Client: What surface of the target does this minibinder cover, and what are we starting from? The target is a SpoVT-AbrB domain-containing protein from Candidatus Saccharibacteria, possibly just one domain of it, and the binder has 69 residues.

Target sequence: MTFHKHIQLMGTVTVGPKGQVVIPVEVREGMGITPGDKLIALYFDEKKSVAFITEQQAQEYVEKMGDQFTAMKQTLRRAGK

Starting binder sequence: SIIELLYRLLELIQELEKASEEERPEIEKQIEKVMDEIAEQAGKDNVSILFIFVFNGQLYAFYIRPKNQ

The two are predicted to dock like this:
């Protein structure tokens, strides 16, 4: 299978008896996941799918959104005078 | 949406599995186009994501990397 620089199909994953899945080793290495780490699961009801990001990336995203809100409020305040 | 594009990608991959030698190059070309569209739509967030979703009774996983990896 030809792979893409940014997107890789990892194949199928199997759900175990306790609802667990094994994260492929290439993903663990690329995302910096080690045993004991936490992932944030995002459920997309539209397509019955789940996305996982690291806890660190989720924290960075929330901070980034807060900064963008602050910057947007400053821009709107100046335009409204 | 990225999820819709990922479903389209899986459909193309299944077509590729059934394809003749003559059909394969066109399907592979379409696969690359869909991957480029996904990467374009995903490119602003700089987040590594593992997507898991159901397609034809199977769970598939896609790993999406940000551009700076």
């Amino acid at each position: 299978m030809t792979f893409h620089k940014h997107i890789q199909l990892m194949g199928t994953v199997t759900v175990g008896p306790k609802g667990q899945v094994v994260i492929p080793v290439e993903v663990r290495e690329g995302m910096g996941i080690t045993p004991g780490d936490k992932l944030i699961a995002l459920y997309f009801d539209e397509k019955k799918s789940v996305a996982f990001i690291t806890e660190q990336q989720a924290q960075e995203y929330v901070e980034k959104m807060g900064d963008q809100f602050t910057a947007m409020k400053q821009t709107l305040r100046r335009a409204g005078k | 949406s990225i999820i819709e594009l990922l479903y389209r990608l899986l459909e193309l991959i299944q077509e590729l599995e059934k394809a003749s030698e003559e059909e394969r190059p066109e399907i592979e070309k379409q696969i690359e186009k869909v991957m480029d569209e996904i990467a374009e739509q995903a490119g602003k967030d700089n987040v590594s994501i593992l997507f898991i979703f159901v397609f034809n009774g199977q769970l598939y996983a896609f790993y999406i990397r940000p551009k700076n990896q």

Consultant: The site is a set of largely hydrophobic beta strands, bordered by helices and by loops carrying several lysines and histidines. The binder has two helices followed by two strands. All the structures and outcomes here are computer predictions of binding, not measurements. Each design is compared with the parent sequence, meaning the best one so far.

Client: What does Asn46Ser do, in the binder loop after the second helix?

Consultant: It leaves predicted binding about the same. Serine is a shorter polar residue than asparagine, but neither version can be placed reliably on the target, so there are no contacts to compare. The starting sequence remains the parent.

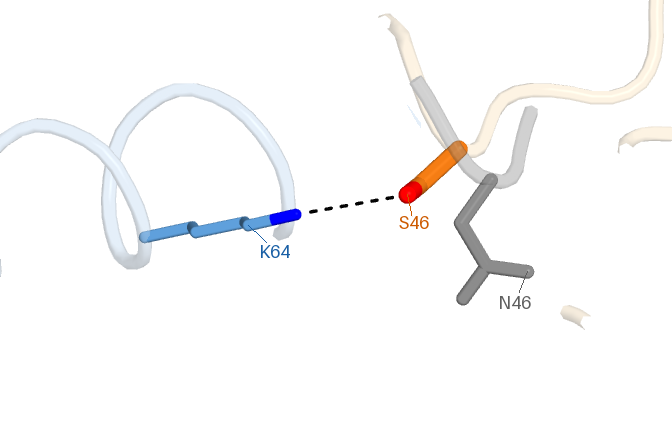
Binder mutation Asn46Ser is shown with target Lys64, with the old side chain in gray, the new one in orange and the target in blue. Dashes in these pictures mark polar contacts in a single prediction; only those that persist from model to model count as bonds in the text.

Client: And Tyr63Ile, in the binder's second strand?

Consultant: That mutation is computed to be unfavorable, so Tyr63 stays. Isoleucine generally suits a strand, but it lacks tyrosine's broad ring and hydroxyl. Losing those may be the cost, although the binding arrangement is uncertain both before and after.

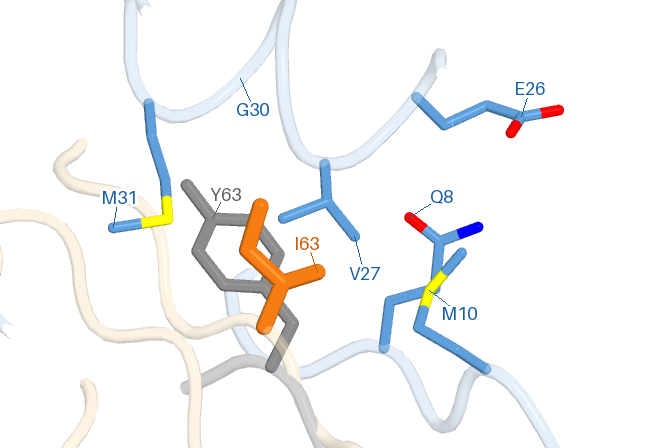
Binder mutation Tyr63Ile is shown with target Gln8, Met10, Glu26, Val27, Gly30 and Met31.

Client: How does Arg65Leu fare, in the loop beyond that strand?

Consultant: It ranks lower than the parent sequence and is dropped. A long, positively charged side chain becomes a shorter hydrophobic one, which suggests that this position prefers charge or polarity. No dependable contacts are available to confirm that reading.

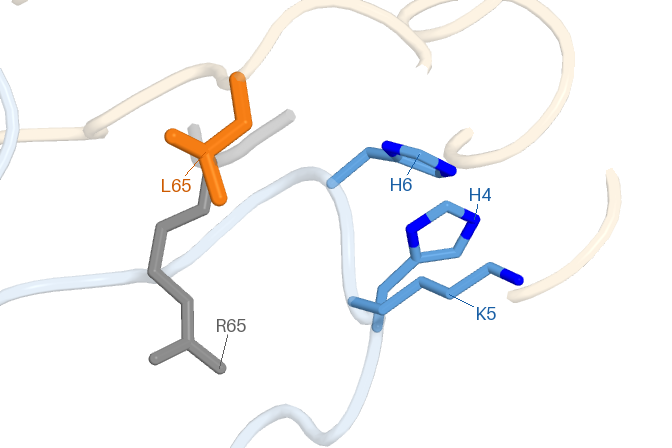
Binder mutation Arg65Leu appears with target His4, Lys5 and His6.

Client: What about Leu59Val, early in the second strand?

Consultant: The ranking hardly moves, and Leu59 is retained. Valine is smaller and branches closer to the backbone, but it is still hydrophobic. The exact shape may matter little here, though neither design has a well-defined position on the target.

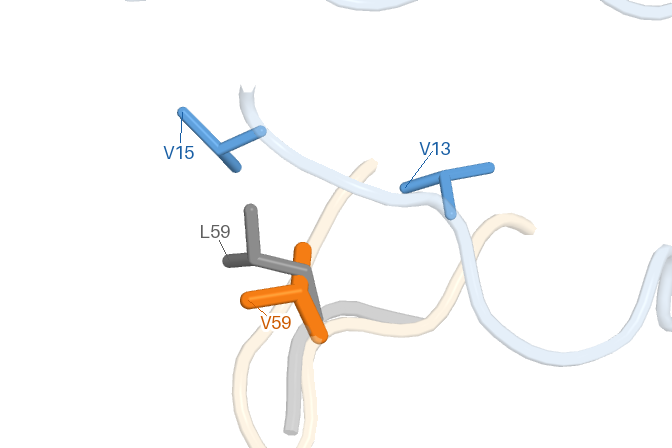
Binder mutation Leu59Val is drawn with target Val13 and Val15.

Client: Back at binder position 65, what happens with Arg65Lys?

Consultant: Predicted binding is essentially unchanged, so the parent keeps arginine. The parent has no reliable placement, whereas in this design Lys65 rests against target His6, and their backbones share a hydrogen bond. Those contacts bring no clear gain. Since lysine is tolerated and leucine ranks lower, I infer that a long, positive side chain suits this loop.

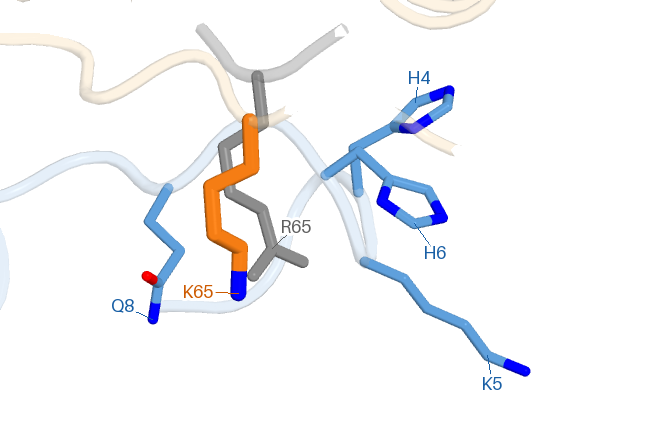
Binder mutation Arg65Lys is shown with target His4, Lys5, His6 and Gln8.

Client: What comes of Ala39Ser, in the binder's second helix?

Consultant: It is computed to be about neutral and is not carried forward. Serine adds a hydroxyl while keeping the side chain small. With the interface unresolved for both versions, I can't say whether that hydroxyl finds a partner.

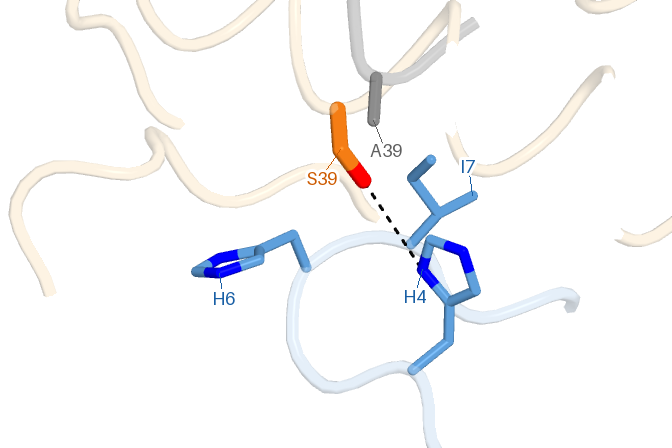
Binder mutation Ala39Ser appears with target His4, His6 and Ile7.

Client: How does Leu59Lys compare, on the second strand again?

Consultant: This one is predicted to diminish binding, and leucine stays. There are no trustworthy contacts to explain it. Taken with the neutral result for valine, it suggests that this strand position accommodates a hydrophobic side chain more readily than a positive charge.

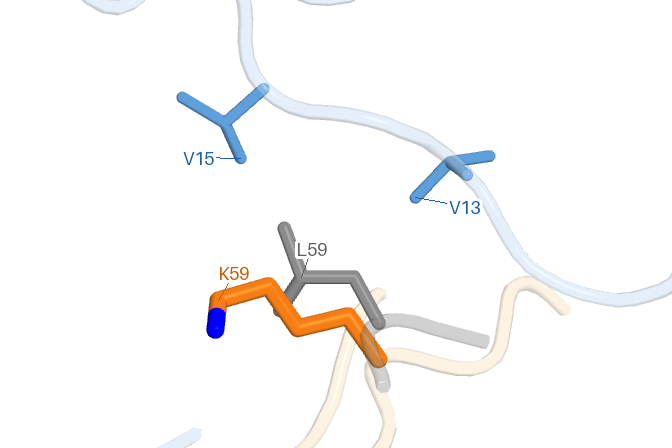
Binder mutation Leu59Lys is drawn with target Val13 and Val15.

Client: And Phe53Gln, in the binder's first strand?

Consultant: The design ranks level with the parent sequence, which keeps Phe53. Exchanging an aromatic ring for a polar amide is a substantial chemical change. Still, neither version settles convincingly on the target, so this says little about what the ring does in a formed interface.

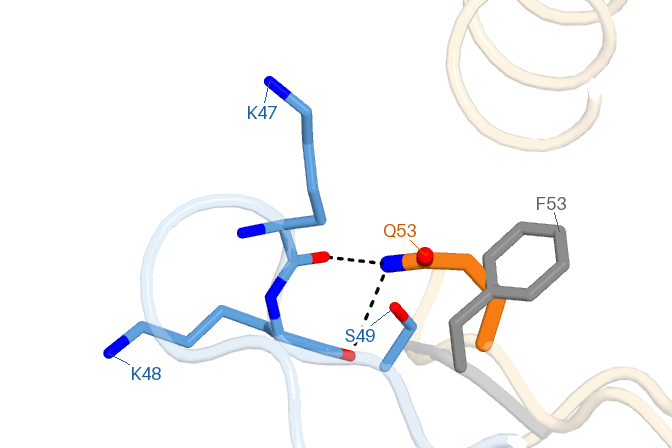
Binder mutation Phe53Gln is shown with target Lys47, Lys48 and Ser49.

Client: What does Val47Asn do, in the loop leading into that strand?

Consultant: It makes no appreciable difference to predicted binding. Asparagine is polar and common in turns, while valine is hydrophobic and more constrained, but the binder's placement is uncertain with either. The parent is still the starting sequence.

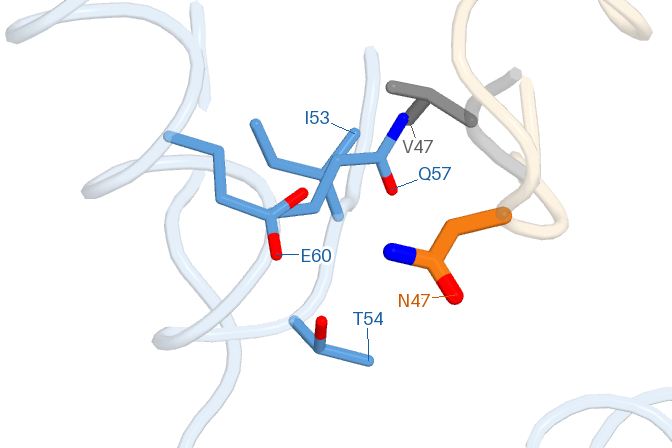
Binder mutation Val47Asn appears with target Ile53, Thr54, Gln57 and Glu60.

Client: What about Ser48Lys, next door in the same loop?

Consultant: The modelled interaction gets stronger, and this design becomes the parent sequence. With serine, the binder has no dependable placement. Binder Lys48 now lies against Gly30 and Met31 in a target helix and hydrogen bonds to the Gly30 backbone, while its own backbone bonds to target Gln57. Reach is a plausible explanation: lysine's carbon chain can cover the methionine while its amino group meets a backbone carbonyl, and serine is probably too short to do both.

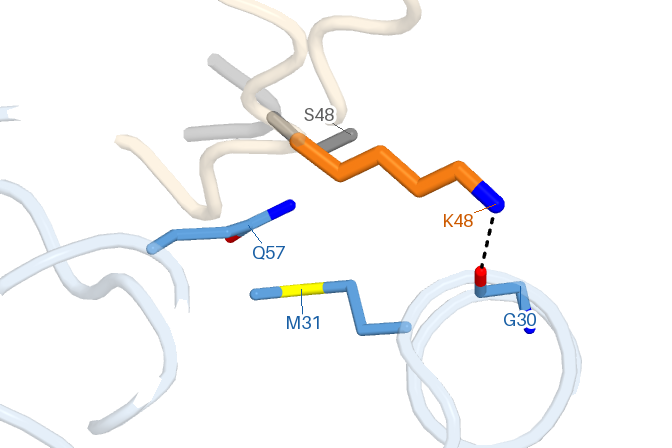
Binder mutation Ser48Lys is drawn with target Gly30, Met31 and Gln57.

Client: On that parent, how does Leu10Lys fare in the first helix?

Consultant: The modelled interaction gets weaker, so Leu10 is kept. The leucine nestles against target Phe44, Lys47 and Ser49, whereas lysine only grazes target Lys48. Binder Tyr7 also loses its contact with target Phe44, and binder Gln14 loses its hydrogen bond to target Lys47.

There are gains elsewhere: binder Phe53 meets target Ser49, binder Gln58 meets target Thr12, and binder Val54 pairs its backbone with that of target Lys48. They apparently don't compensate. A likely reading is that a positive charge fits poorly beside a phenyl ring and lysines, loosening the helix from this target loop.

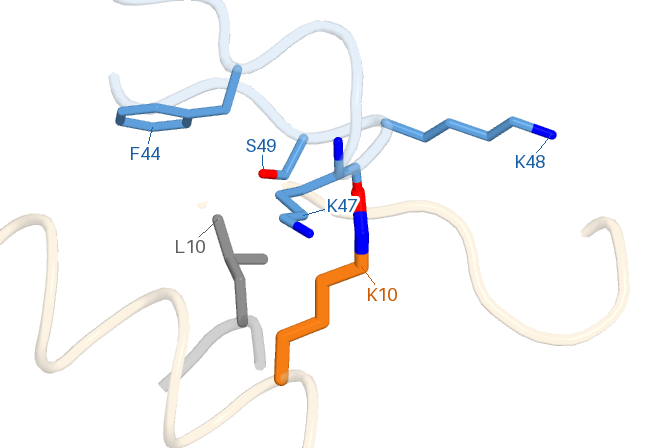
Binder mutation Leu10Lys is shown with target Phe44, Lys47, Lys48 and Ser49.

Client: What is the result for Phe62Leu, in the second strand?

Consultant: It is computed to be favorable and joins Lys48 in the parent sequence. Both side chains sit against target Ile7 and Leu9, so the contacts alone don't explain the gain. The smaller leucine may simply fit those aliphatic strand residues more comfortably than a rigid ring does.

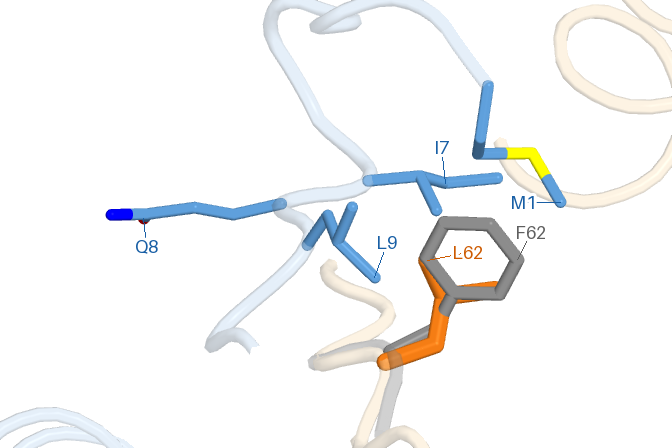
Binder mutation Phe62Leu appears with target Met1, Ile7, Gln8 and Leu9.

Client: And Glu11Asp, in the first helix?

Consultant: That mutation is predicted to boost binding, and it is carried forward too. Binder Glu11 makes only glancing contact with target Lys47, while Asp11 forms a salt bridge with it. The charge is the same, so the benefit probably comes from geometry, with the shorter side chain holding its carboxylate where the lysine can meet it.

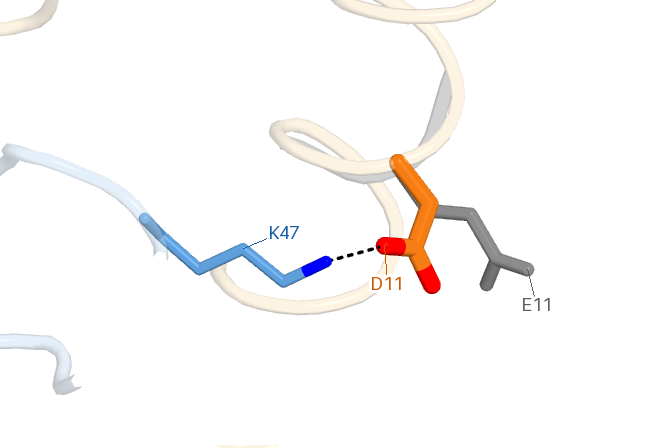
Binder mutation Glu11Asp is drawn with target Lys47.

Client: What happens with Val54Pro, in the first strand?

Consultant: The design ranks higher and becomes the parent sequence. Valine only brushes target Lys48 and Ser49, whereas proline sits snugly against that lysine. Elsewhere, binder Asp45 gains contact with target Tyr61 and binder Gln58 with target Thr12, while binder Leu59 loses its packing against target Val13.

Proline often disrupts strands because it lacks a backbone amide hydrogen. Here its ring may fix a local shape that suits the target loop, although the shifts elsewhere could also contribute.

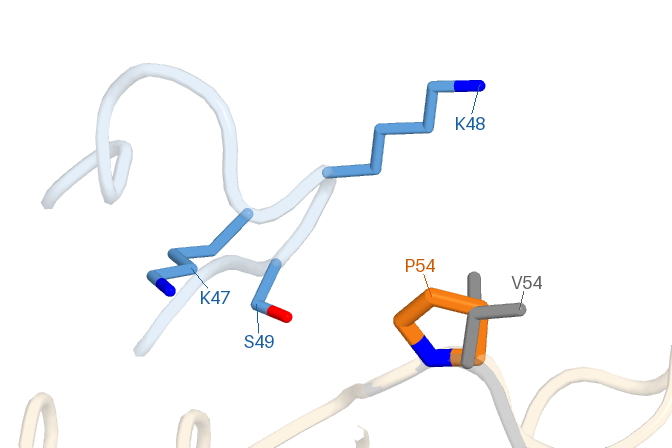
Binder mutation Val54Pro is shown with target Lys47, Lys48 and Ser49.

Client: How does Ile49Leu do, at the start of that strand?

Consultant: It is computed to be unfavorable, so Ile49 stays. Isoleucine presses against target Ala51, while leucine makes only light contact with target Met31, Ala51, Phe52 and Ile53. Binder Leu59 regains its packing with target Val13, but that is evidently not enough. Isoleucine and leucine are isomers, so shape is the likely cause: branching next to the backbone favors a strand and may put bulk just where the small alanine leaves room.

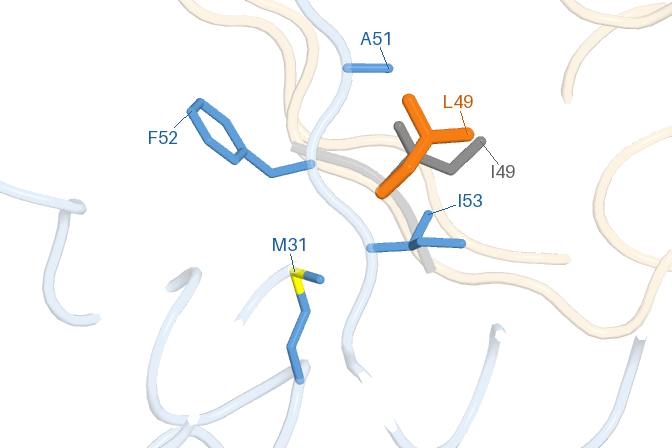
Binder mutation Ile49Leu appears with target Met31, Ala51, Phe52 and Ile53.

Client: What about Lys48Gly, in the binder loop just before it?

Consultant: It ranks far lower, and the parent keeps Lys48. The lysine's hydrogen bond to target Gly30, its packing against target Met31 and its backbone bond to target Gln57 give way to faint contacts with target Met31, Phe52, Ile53 and Gln57. Binder Met35, Ala39 and Ile49 also lose their contacts with target His4, His6 and Ala51, respectively, though binder Arg65 gains a hydrogen bond to target Gln8.

Glycine, like serine, lacks lysine's reach, and it adds flexibility as well. I infer that the lysine helps seat the binder well beyond this loop.

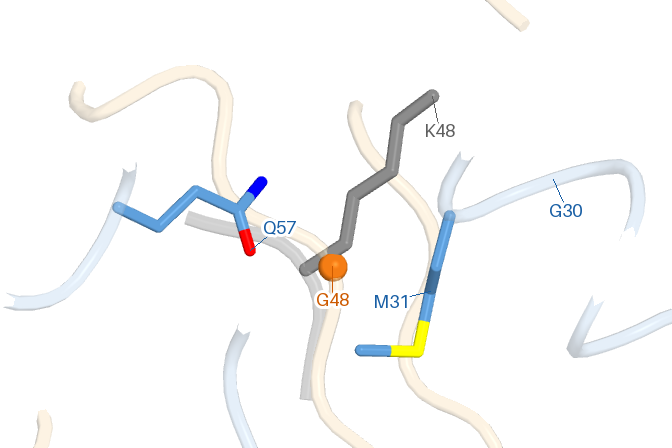
Binder mutation Lys48Gly is drawn with target Gly30, Met31 and Gln57.

Client: Which design comes out best overall?

Consultant: The one combining Ser48Lys, Phe62Leu, Glu11Asp and Val54Pro. It ranks far higher than the starting sequence, and its interface is predicted with confidence.

Final binder sequence: SIIELLYRLLDLIQELEKASEEERPEIEKQIEKVMDEIAEQAGKDNVKILFIFPFNGQLYALYIRPKNQ

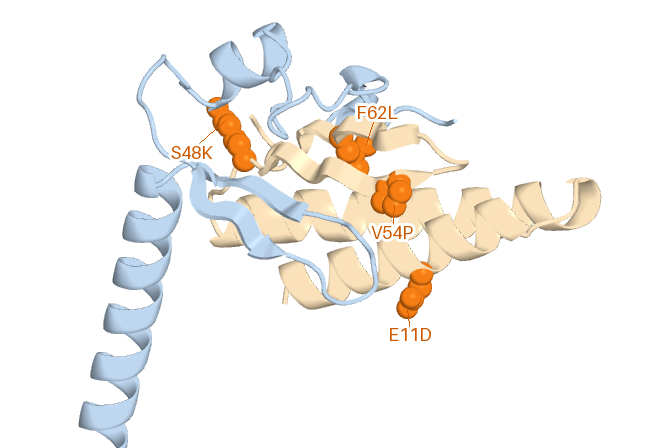
The whole final complex is shown with the target in pale blue, the binder in pale orange and the side chains that differ from the start as orange spheres.

Client: So what does this target want from a binder?

Consultant: The predictions favor backbone pairing with its strands, backed by hydrophobic side chains. Binder Leu50 and Ile52 pair with target Phe52 and Val50. Binder Leu59, Ala61, Tyr63 and Arg65 pair along the target stretch from Val13 back to His6, and the Tyr63 ring covers target Met10, Val27, Gly30 and Met31. From the binder's first helix, Ile3, Leu6, Tyr7 and Leu10 gather around target Phe44, while Met35 and Ile38 in its second helix meet target Ile7. Many of these positions are not varied here, so their roles rest on the modelled structure alone.

Among the binder positions that are varied, the predictions favor lysine at 48 to reach target Gly30 and Met31, and aspartate at 11 to pair with target Lys47. They also favor leucine at 10 and 62, isoleucine at 49 and proline at 54. Less certainly, they support tyrosine at 63, a hydrophobic residue at 59 and a positive one at 65. They argue against lysine at 10 or 59, leucine at 49 or 65, isoleucine at 63 and, most strongly, glycine at 48.